User: The target is a DUF985 domain-containing protein.

Target sequence: MEVCVHQRASTLIEKLNLKPHPEGGHFAEVYRSSSTVQPYDDRSERSAVTTIYFLLLAGELSRWHQVCSDELWHHYEGSPLELQLIDPQTWERKCLLLGPEGSGGEAVRVVPGGCWQAARTTGEYTLVGCTVAPGFEYGDYKLFFEDSDEVEEIRRRFPELTGFL

Starting minibinder: GPLTPEEVQEYIQEVFREYNREQARKVFLVFNYAFRIVRALKRGEEPDEEDVELLLRIFNSLNPEVREELRPYLERIFASV

Backbone model:
Amino acid sequence: MEVCVHQRASTLIEKLNLKPHPEGGHFAEVYRSSSTVQPYDDRSERSAVTTIYFLLLAGELSRWHQVCSDELWHHYEGSPLELQLIDPQTWERKCLLLGPEGSGGEAVRVVPGGCWQAARTTGEYTLVGCTVAPGFEYGDYKLFFEDSDEVEEIRRRFPELTGFL
Amino acid sequence: GPLTPEEVQEYIQEVFREYNREQARKVFLVFNYAFRIVRALKRGEEPDEEDVELLLRIFNSLNPEVREELRPYLERIFASV
């Protein structure tokens, strides 16, 4: 089982040209639209949509972060993915399972823009798609780090979720 | 000209190859906070003090060679204001 999983992970990395992601795991940008849109908020013009492959192995994390735009997570392969959400306006927390039919999860999950999010596989690996619309730009993204206000709120309000920091 | 997402991604991957994930993550964070600060400045707003503090702290924690490589990228980013 472990040998087959390591081979599958290596095959996916090679076939999909995945690169290490700074947050954790591996990714590749699949598409960045050449069409642009003006977001309704105060952000400047952006690509209409971006999407990536994202691969997480056991022990790897998508660490707590926030994106201004909506983000759709699509389960493609492997174990279900645990996706944690915090709404910083209400402090409502959700633990969502992203997985194929019959897994107890949903194949598609949406993280509304501005919500805090984190993820990990529930097994040996998970391959997902992550689609952001309006498209991803680095100024729209905040990875929570060390003594940031967001990290302090998570430690205070949700100490059980600090494992995603 | 303005720094593109492709240029940022390419440099981050170079840091992965030449150093390690920790340095690449720090570079990613510096870009993240730099772009957040520039967005505030372009709107005529004061940047979030935490964003500025974290950018400087993370930048100063980088390997010296990475700091020198990153400086011209930051100059391009802040020149856009």
């Amino acid at each position: 089982m472990e040998v087959c999983v390591h081979q599958r992970a290596s095959t996916l990395i090679e076939k999909l040209n995945l690169k290490p992601h700074p947050e954790g795991g591996h990714f590749a940008e699949v598409y960045r639209s050449s069409s642009t849109v003006q977001p309704y908020d105060d952000r400047s013009e952006r690509s209409a949509v971006t999407t990536i492959y994202f691969l997480l192995l056991a022990g790897e994390l998508s660490r707590w972060h926030q994106v201004c735009s909506d983000e759709l997570w699509h389960h493609y392969e492997g174990s279900p993915l645990e996706l944690q959400l915090i709404d910083p306006q209400t402090w409502e927390r959700k633990c969502l399972l992203l997985g194929p039919e019959g897994s107890g999860g949903e194949a598609v999950r949406v993280v509304p823009g501005g919500c805090w999010q984190a993820a990990r596989t529930t097994g040996e690996y998970t391959l997902v798609g992550c689609t952001v619309a309006p498209g991803f730009e680095y100024g729209d993204y905040k990875l929570f780090f060390e003594d940031s206000d967001e990290v302090e709120e998570i430690r205070r309000r949700f100490p059980e979720l600090t494992g995603f920091l | 000209g303005p720094l593109t997402p492709e240029e940022v991604q390419e440099y981050i991957q170079e840091v992965f190859r030449e150093y390690n994930r920790e340095q690449a993550r720090k570079v990613f964070l510096v870009f993240n906070y730099a772009f957040r600060i520039v967005r505030a400045l372009k709107r005529g707003e004061e940047p979030d003090e935490e964003d500025v503090e974290l950018l400087l702290r993370i930048f100063n924690s980088l390997n010296p060679e990475v700091r020198e490589e990153l400086r011209p990228y930051l100059e391009r980013i802040f020149a856009s204001v």

All structures and binding effects here come from computation rather than measurement. What does the binder mutation F28L do?

Expert: Phe28, in helix 2, lies against the target's Pro22, Tyr138, Tyr141 and Leu143. With leucine, predicted affinity is about the same, so the starting design remains the incumbent, the best so far. The Leu143 contact goes, as do a hydrogen bond from binder Tyr33 and a salt bridge from binder Glu50, but leucine probably preserves enough hydrophobic packing.

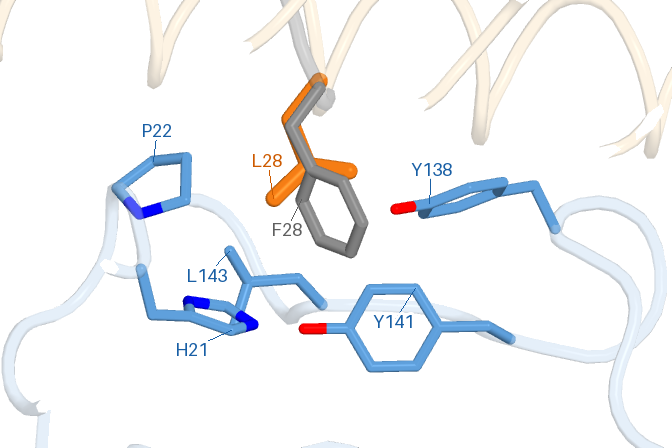
F28L near Pro22, Tyr138, Tyr141 and Leu143, with the old side chain gray, the new one orange and these target residues blue. Each close-up shows one of several predicted models, with close polar atoms joined by dashes; the text counts only contacts that most of the models share.

User: What about V8A?

Expert: Val8, in helix 1, touches target Tyr138. The mutation is expected to make little difference, and valine stays. Alanine still reaches that ring, and new contacts to it from binder Pro5 and Gln9 may offset the lost bulk.

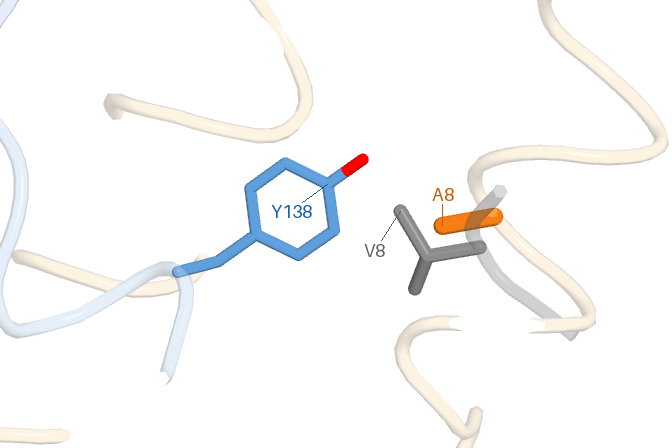
V8A beside target Tyr138.

User: And R21F?

Expert: Arg21, in helix 2, hydrogen-bonds to the backbone of target His21. Phenylalanine is predicted to weaken binding and is dropped. It rests against target Pro22, which binder Arg25 no longer touches. The ring cannot replace the hydrogen bond, which may explain the cost.

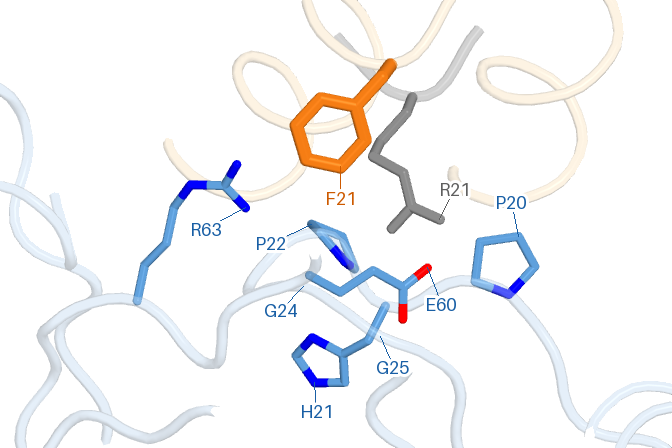
R21F near target Pro20, His21 and Pro22.

User: How does I12P fare?

Expert: Ile12, in helix 1, only grazes target Pro22 and Tyr138. The modelled interface deteriorates sharply, so isoleucine stays. Proline makes no lasting target contact, and binder Gln9 loses target Phe27. Lacking a backbone amide hydrogen, proline probably disrupts the helix that positions its neighbours.

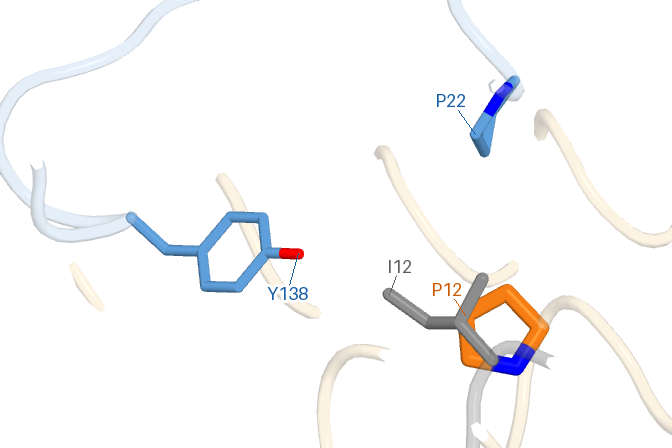
I12P with target Pro22 and Tyr138.

User: What happens with R39E?

Expert: Arg39, in helix 2, forms a salt bridge with target Asp140 but lies against the target's positive Arg43. Predicted affinity increases, making this variant the incumbent. Glutamate pairs with target Arg46 and hydrogen-bonds to the side chain and backbone of target Ser44. A negative charge seems better suited to this arginine-bearing loop.

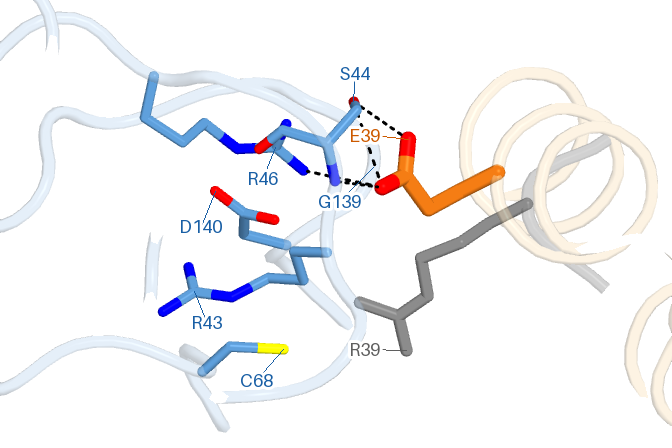
R39E among target Arg43, Ser44, Arg46 and Asp140.

User: On that background, what does F28Y do?

Expert: Phe28 now contacts target Pro22, Tyr138 and Tyr141. Predicted binding holds steady, and the incumbent stands. Tyrosine keeps those partners and adds target His21, suggesting that the hydroxyl fits but contributes little.

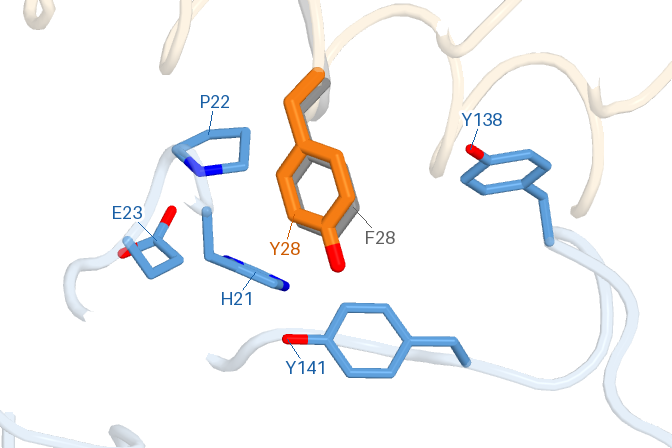
F28Y with target His21, Pro22, Tyr138 and Tyr141.

User: And N32F?

Expert: Asn32, in helix 2, touches target Tyr141 and hydrogen-bonds to the target backbone at Tyr138, Tyr141 and Leu143. This mutation is expected to hurt and is discarded. Phenylalanine settles against target Phe136, Tyr138 and Tyr141, but aromatic packing apparently cannot make up for an amide that satisfies polar backbone groups.

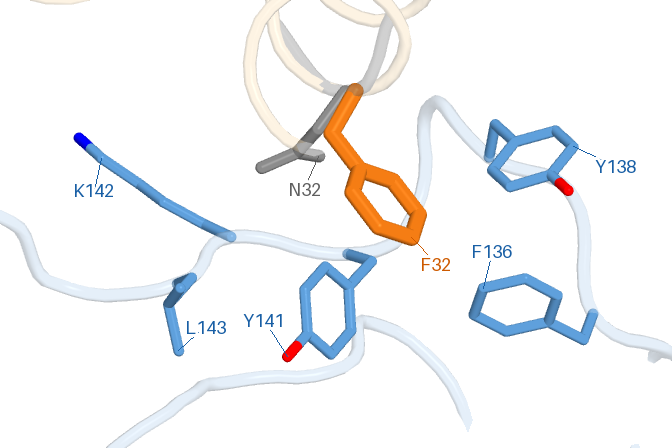
N32F among target Phe136, Tyr138, Tyr141 and Leu143.

User: What about Q9F?

Expert: Gln9, in helix 1, leans on target Phe27. The modelled interface is no better or worse, so the mutation is not kept. Phenylalanine touches both Phe27 and Lys19 of the target, but extra bulk here seems to offer little.

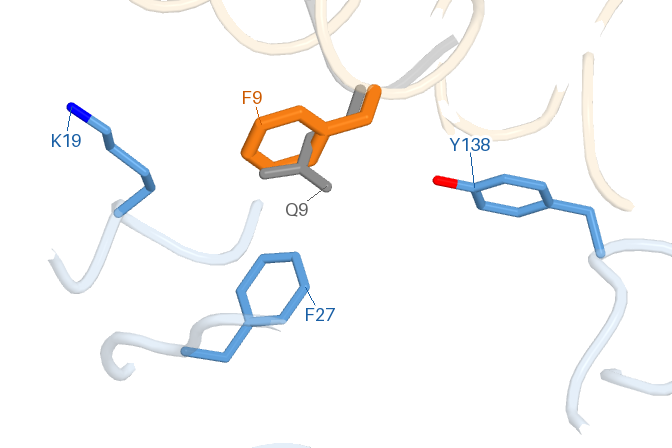
Q9F near target Lys19 and Phe27.

User: What is the effect of P5V?

Expert: Pro5, near the start of helix 1, contacts target Arg32. Valine is predicted to strengthen binding and joins Glu39 in the incumbent. It retains that contact and also reaches target Glu137 and Tyr138, so its branched hydrophobic side chain probably covers this patch more fully.

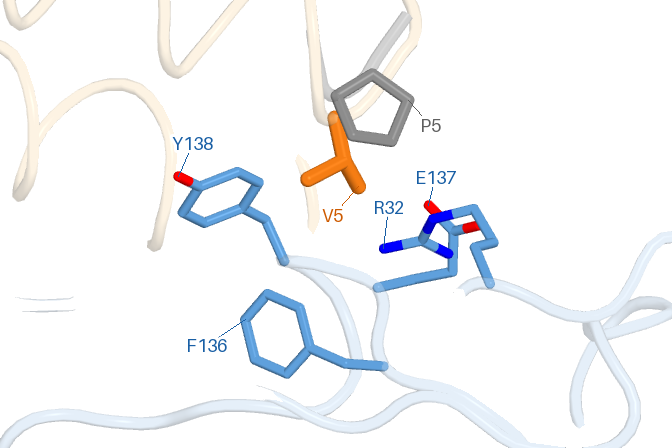
P5V with target Arg32, Glu137 and Tyr138.

User: How does E39D compare?

Expert: Glu39 bonds with target Ser44 and Arg46. Predicted affinity hardly moves, and glutamate stays. The shorter aspartate loses the Ser44 hydrogen bonds and sits near the target's negative Asp140, yet keeps the Arg46 salt bridge. Charge may therefore matter more than those hydrogen bonds.

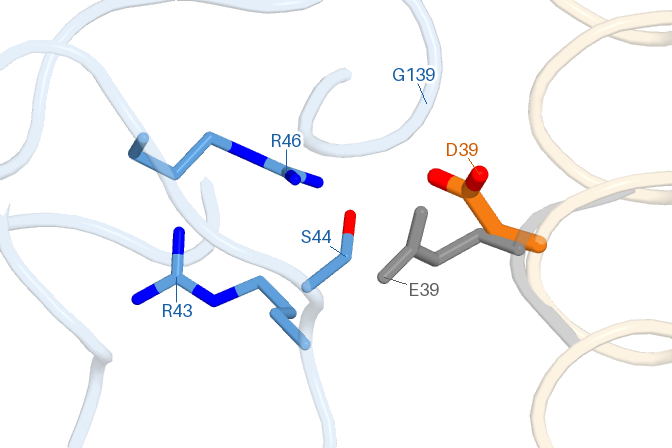
E39D near target Arg43, Ser44 and Arg46.

User: And V5K?

Expert: Val5 sits against target Arg32, Glu137 and Tyr138. Lysine is expected to reduce affinity, so valine remains. The lysine touches Tyr138 and forms a salt bridge with Glu137, but repulsion from Arg32 may outweigh that gain. Binder Gln13 also loses contact with target Lys19.

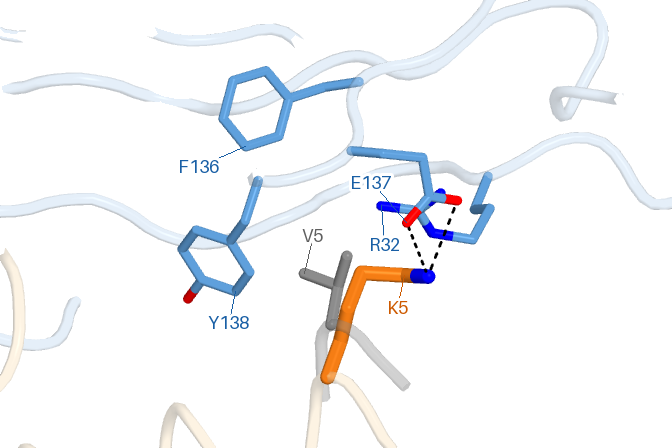
V5K among target Arg32, Glu137 and Tyr138.

User: What does F16R do?

Expert: Phe16, in helix 1, covers target Pro20, His21 and Pro22. No clear change in binding is predicted, leaving the incumbent in place. Arginine keeps only Pro20, and binder Arg21 loses its hydrogen bond to the Pro22 backbone. The contacts do not explain why this costs so little.

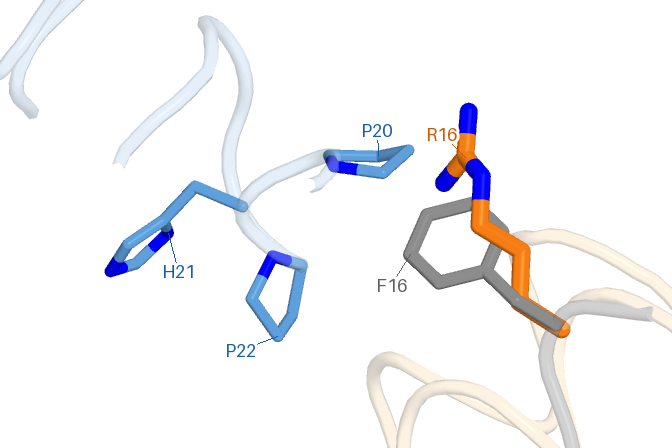
F16R beside target Pro20, His21 and Pro22.

User: What about R43K?

Expert: The binder's own Arg43, in helix 2, touches target Asp42. Lysine is expected neither to help nor to hurt and is not adopted. It keeps the contact and adds a salt bridge to Asp42, perhaps worth little because water competes for both charges.

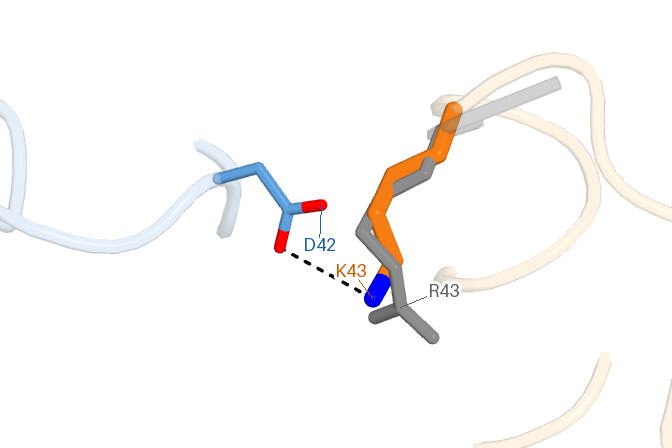
R43K beside target Asp42.

User: How does Q9G fare?

Expert: Gln9 still rests against target Phe27. Predicted affinity stays level, and the incumbent is unchanged. Glycine gives up Phe27 and only brushes target Tyr138, which suggests that glutamine's packing contributes little.

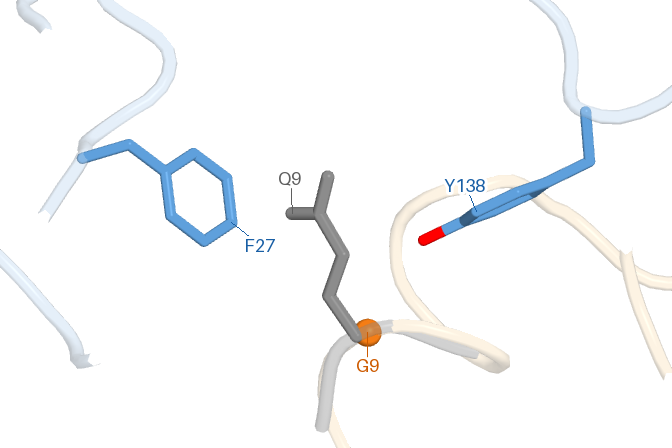
Q9G with target Phe27 and Tyr138.

User: And Q9D?

Expert: This replaces the same glutamine beside target Phe27. The modelled interface improves, and Asp9 enters the incumbent alongside Val5 and Glu39. Aspartate keeps Phe27 and hydrogen-bonds to target Tyr138, although binder Arg25 and Arg57 lose contacts with target Phe145 and Glu146, respectively. A carboxylate is a good acceptor for a tyrosine hydroxyl, which may be why it helps where phenylalanine and glycine do not.

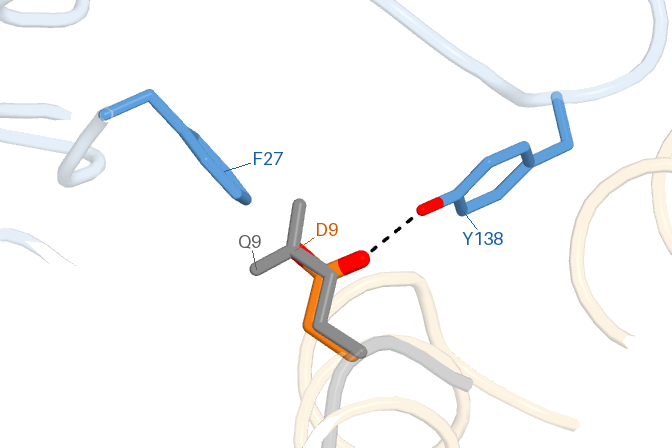
Q9D near target Phe27 and Tyr138.

User: What happens with V8Q?

Expert: Val8 lies against target Tyr138. Predicted affinity decreases, so valine is retained. Glutamine still touches the ring, and binder Phe31 now does too, so the contacts give no clear cause. Since alanine is tolerated, this spot may prefer a small nonpolar side chain.

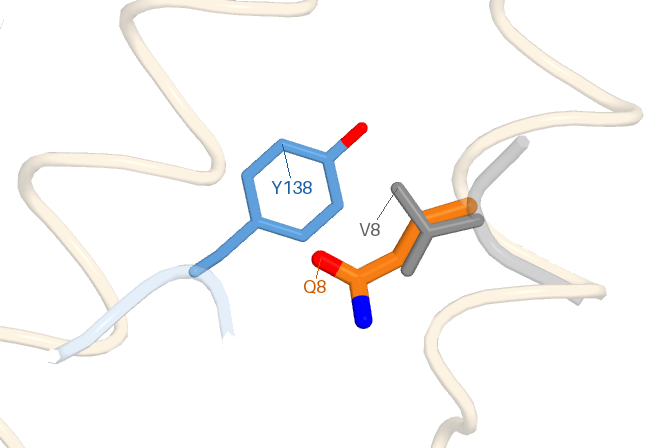
V8Q beside target Tyr138.

User: What about F35G?

Expert: Phe35, in helix 2, also contacts target Tyr138. Computed binding is much the same, and the incumbent stands. Glycine only skims target Gly139, and binder Asn32 loses its hydrogen bond to Tyr138. New contacts may compensate: binder Arg25, Phe31 and Asp51 engage target Phe145, Tyr138 and Lys142, respectively.

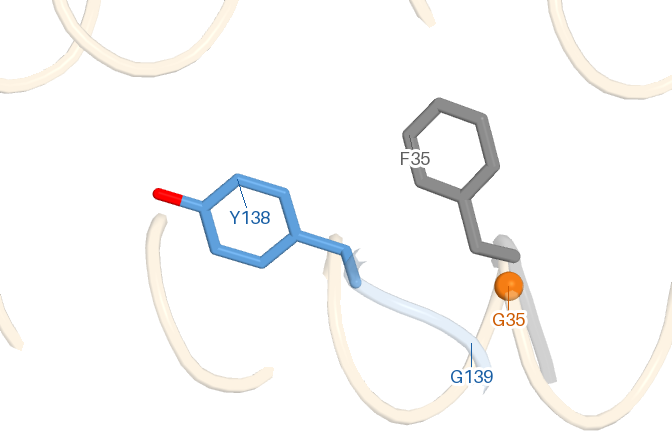
F35G with target Tyr138 and Gly139.

User: And F16N?

Expert: Phe16 spans target Pro20, His21 and Pro22. Asparagine leaves predicted affinity roughly where it is and is not carried forward. It scarcely reaches Pro20, and binder Gln13 stops packing against that residue too. Together with F16R, this suggests that the aromatic ring is dispensable.

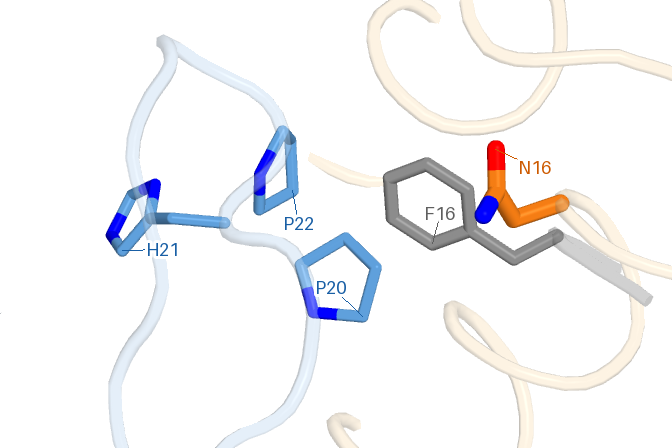
F16N near target Pro20, His21 and Pro22.

User: Which design is best overall?

Expert: The incumbent carrying P5V+Q9D+R39E, which is predicted to bind far better than the starting design and has a confidently modelled interface.

Final sequence: GPLTVEEVDEYIQEVFREYNREQARKVFLVFNYAFRIVEALKRGEEPDEEDVELLLRIFNSLNPEVREELRPYLERIFASV

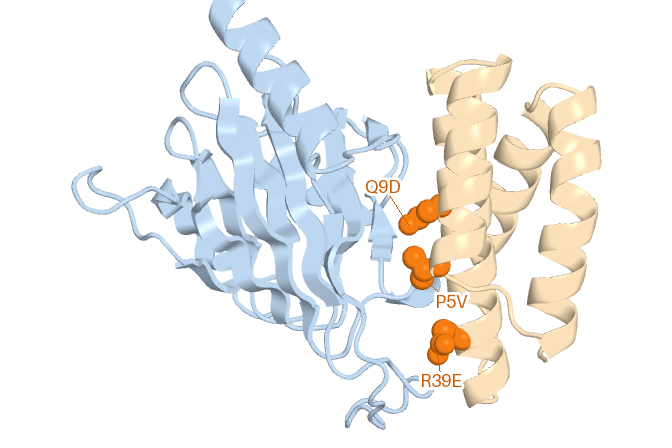
The final complex, with the target pale blue, the binder pale orange and the side chains changed by P5V+Q9D+R39E as orange spheres.

User: What does this target want from a binder?

Expert: The predictions favor a binder that surrounds target Tyr138 and complements the charged loop around target Arg46. On binder helix 1, that means a compact hydrophobic residue such as valine at position 5, a small nonpolar one at 8, and aspartate at 9 to accept a hydrogen bond from Tyr138.

On binder helix 2, they favor an acidic residue of either length at 39, and Arg21 and Asn32 to hydrogen-bond with the target backbone. Position 28 lies against target Pro22, Tyr138 and Tyr141, where phenylalanine, leucine and tyrosine all serve. Binder positions 16, 35 and 43 tolerate the single mutations tried, so a visible contact is not always an important one.

In the binder, the predictions argue against proline within helix 1 at position 12, lysine at 5 beside target Arg32, glutamine at 8, and trading the hydrogen bonds at 21 or 32 for a phenylalanine ring.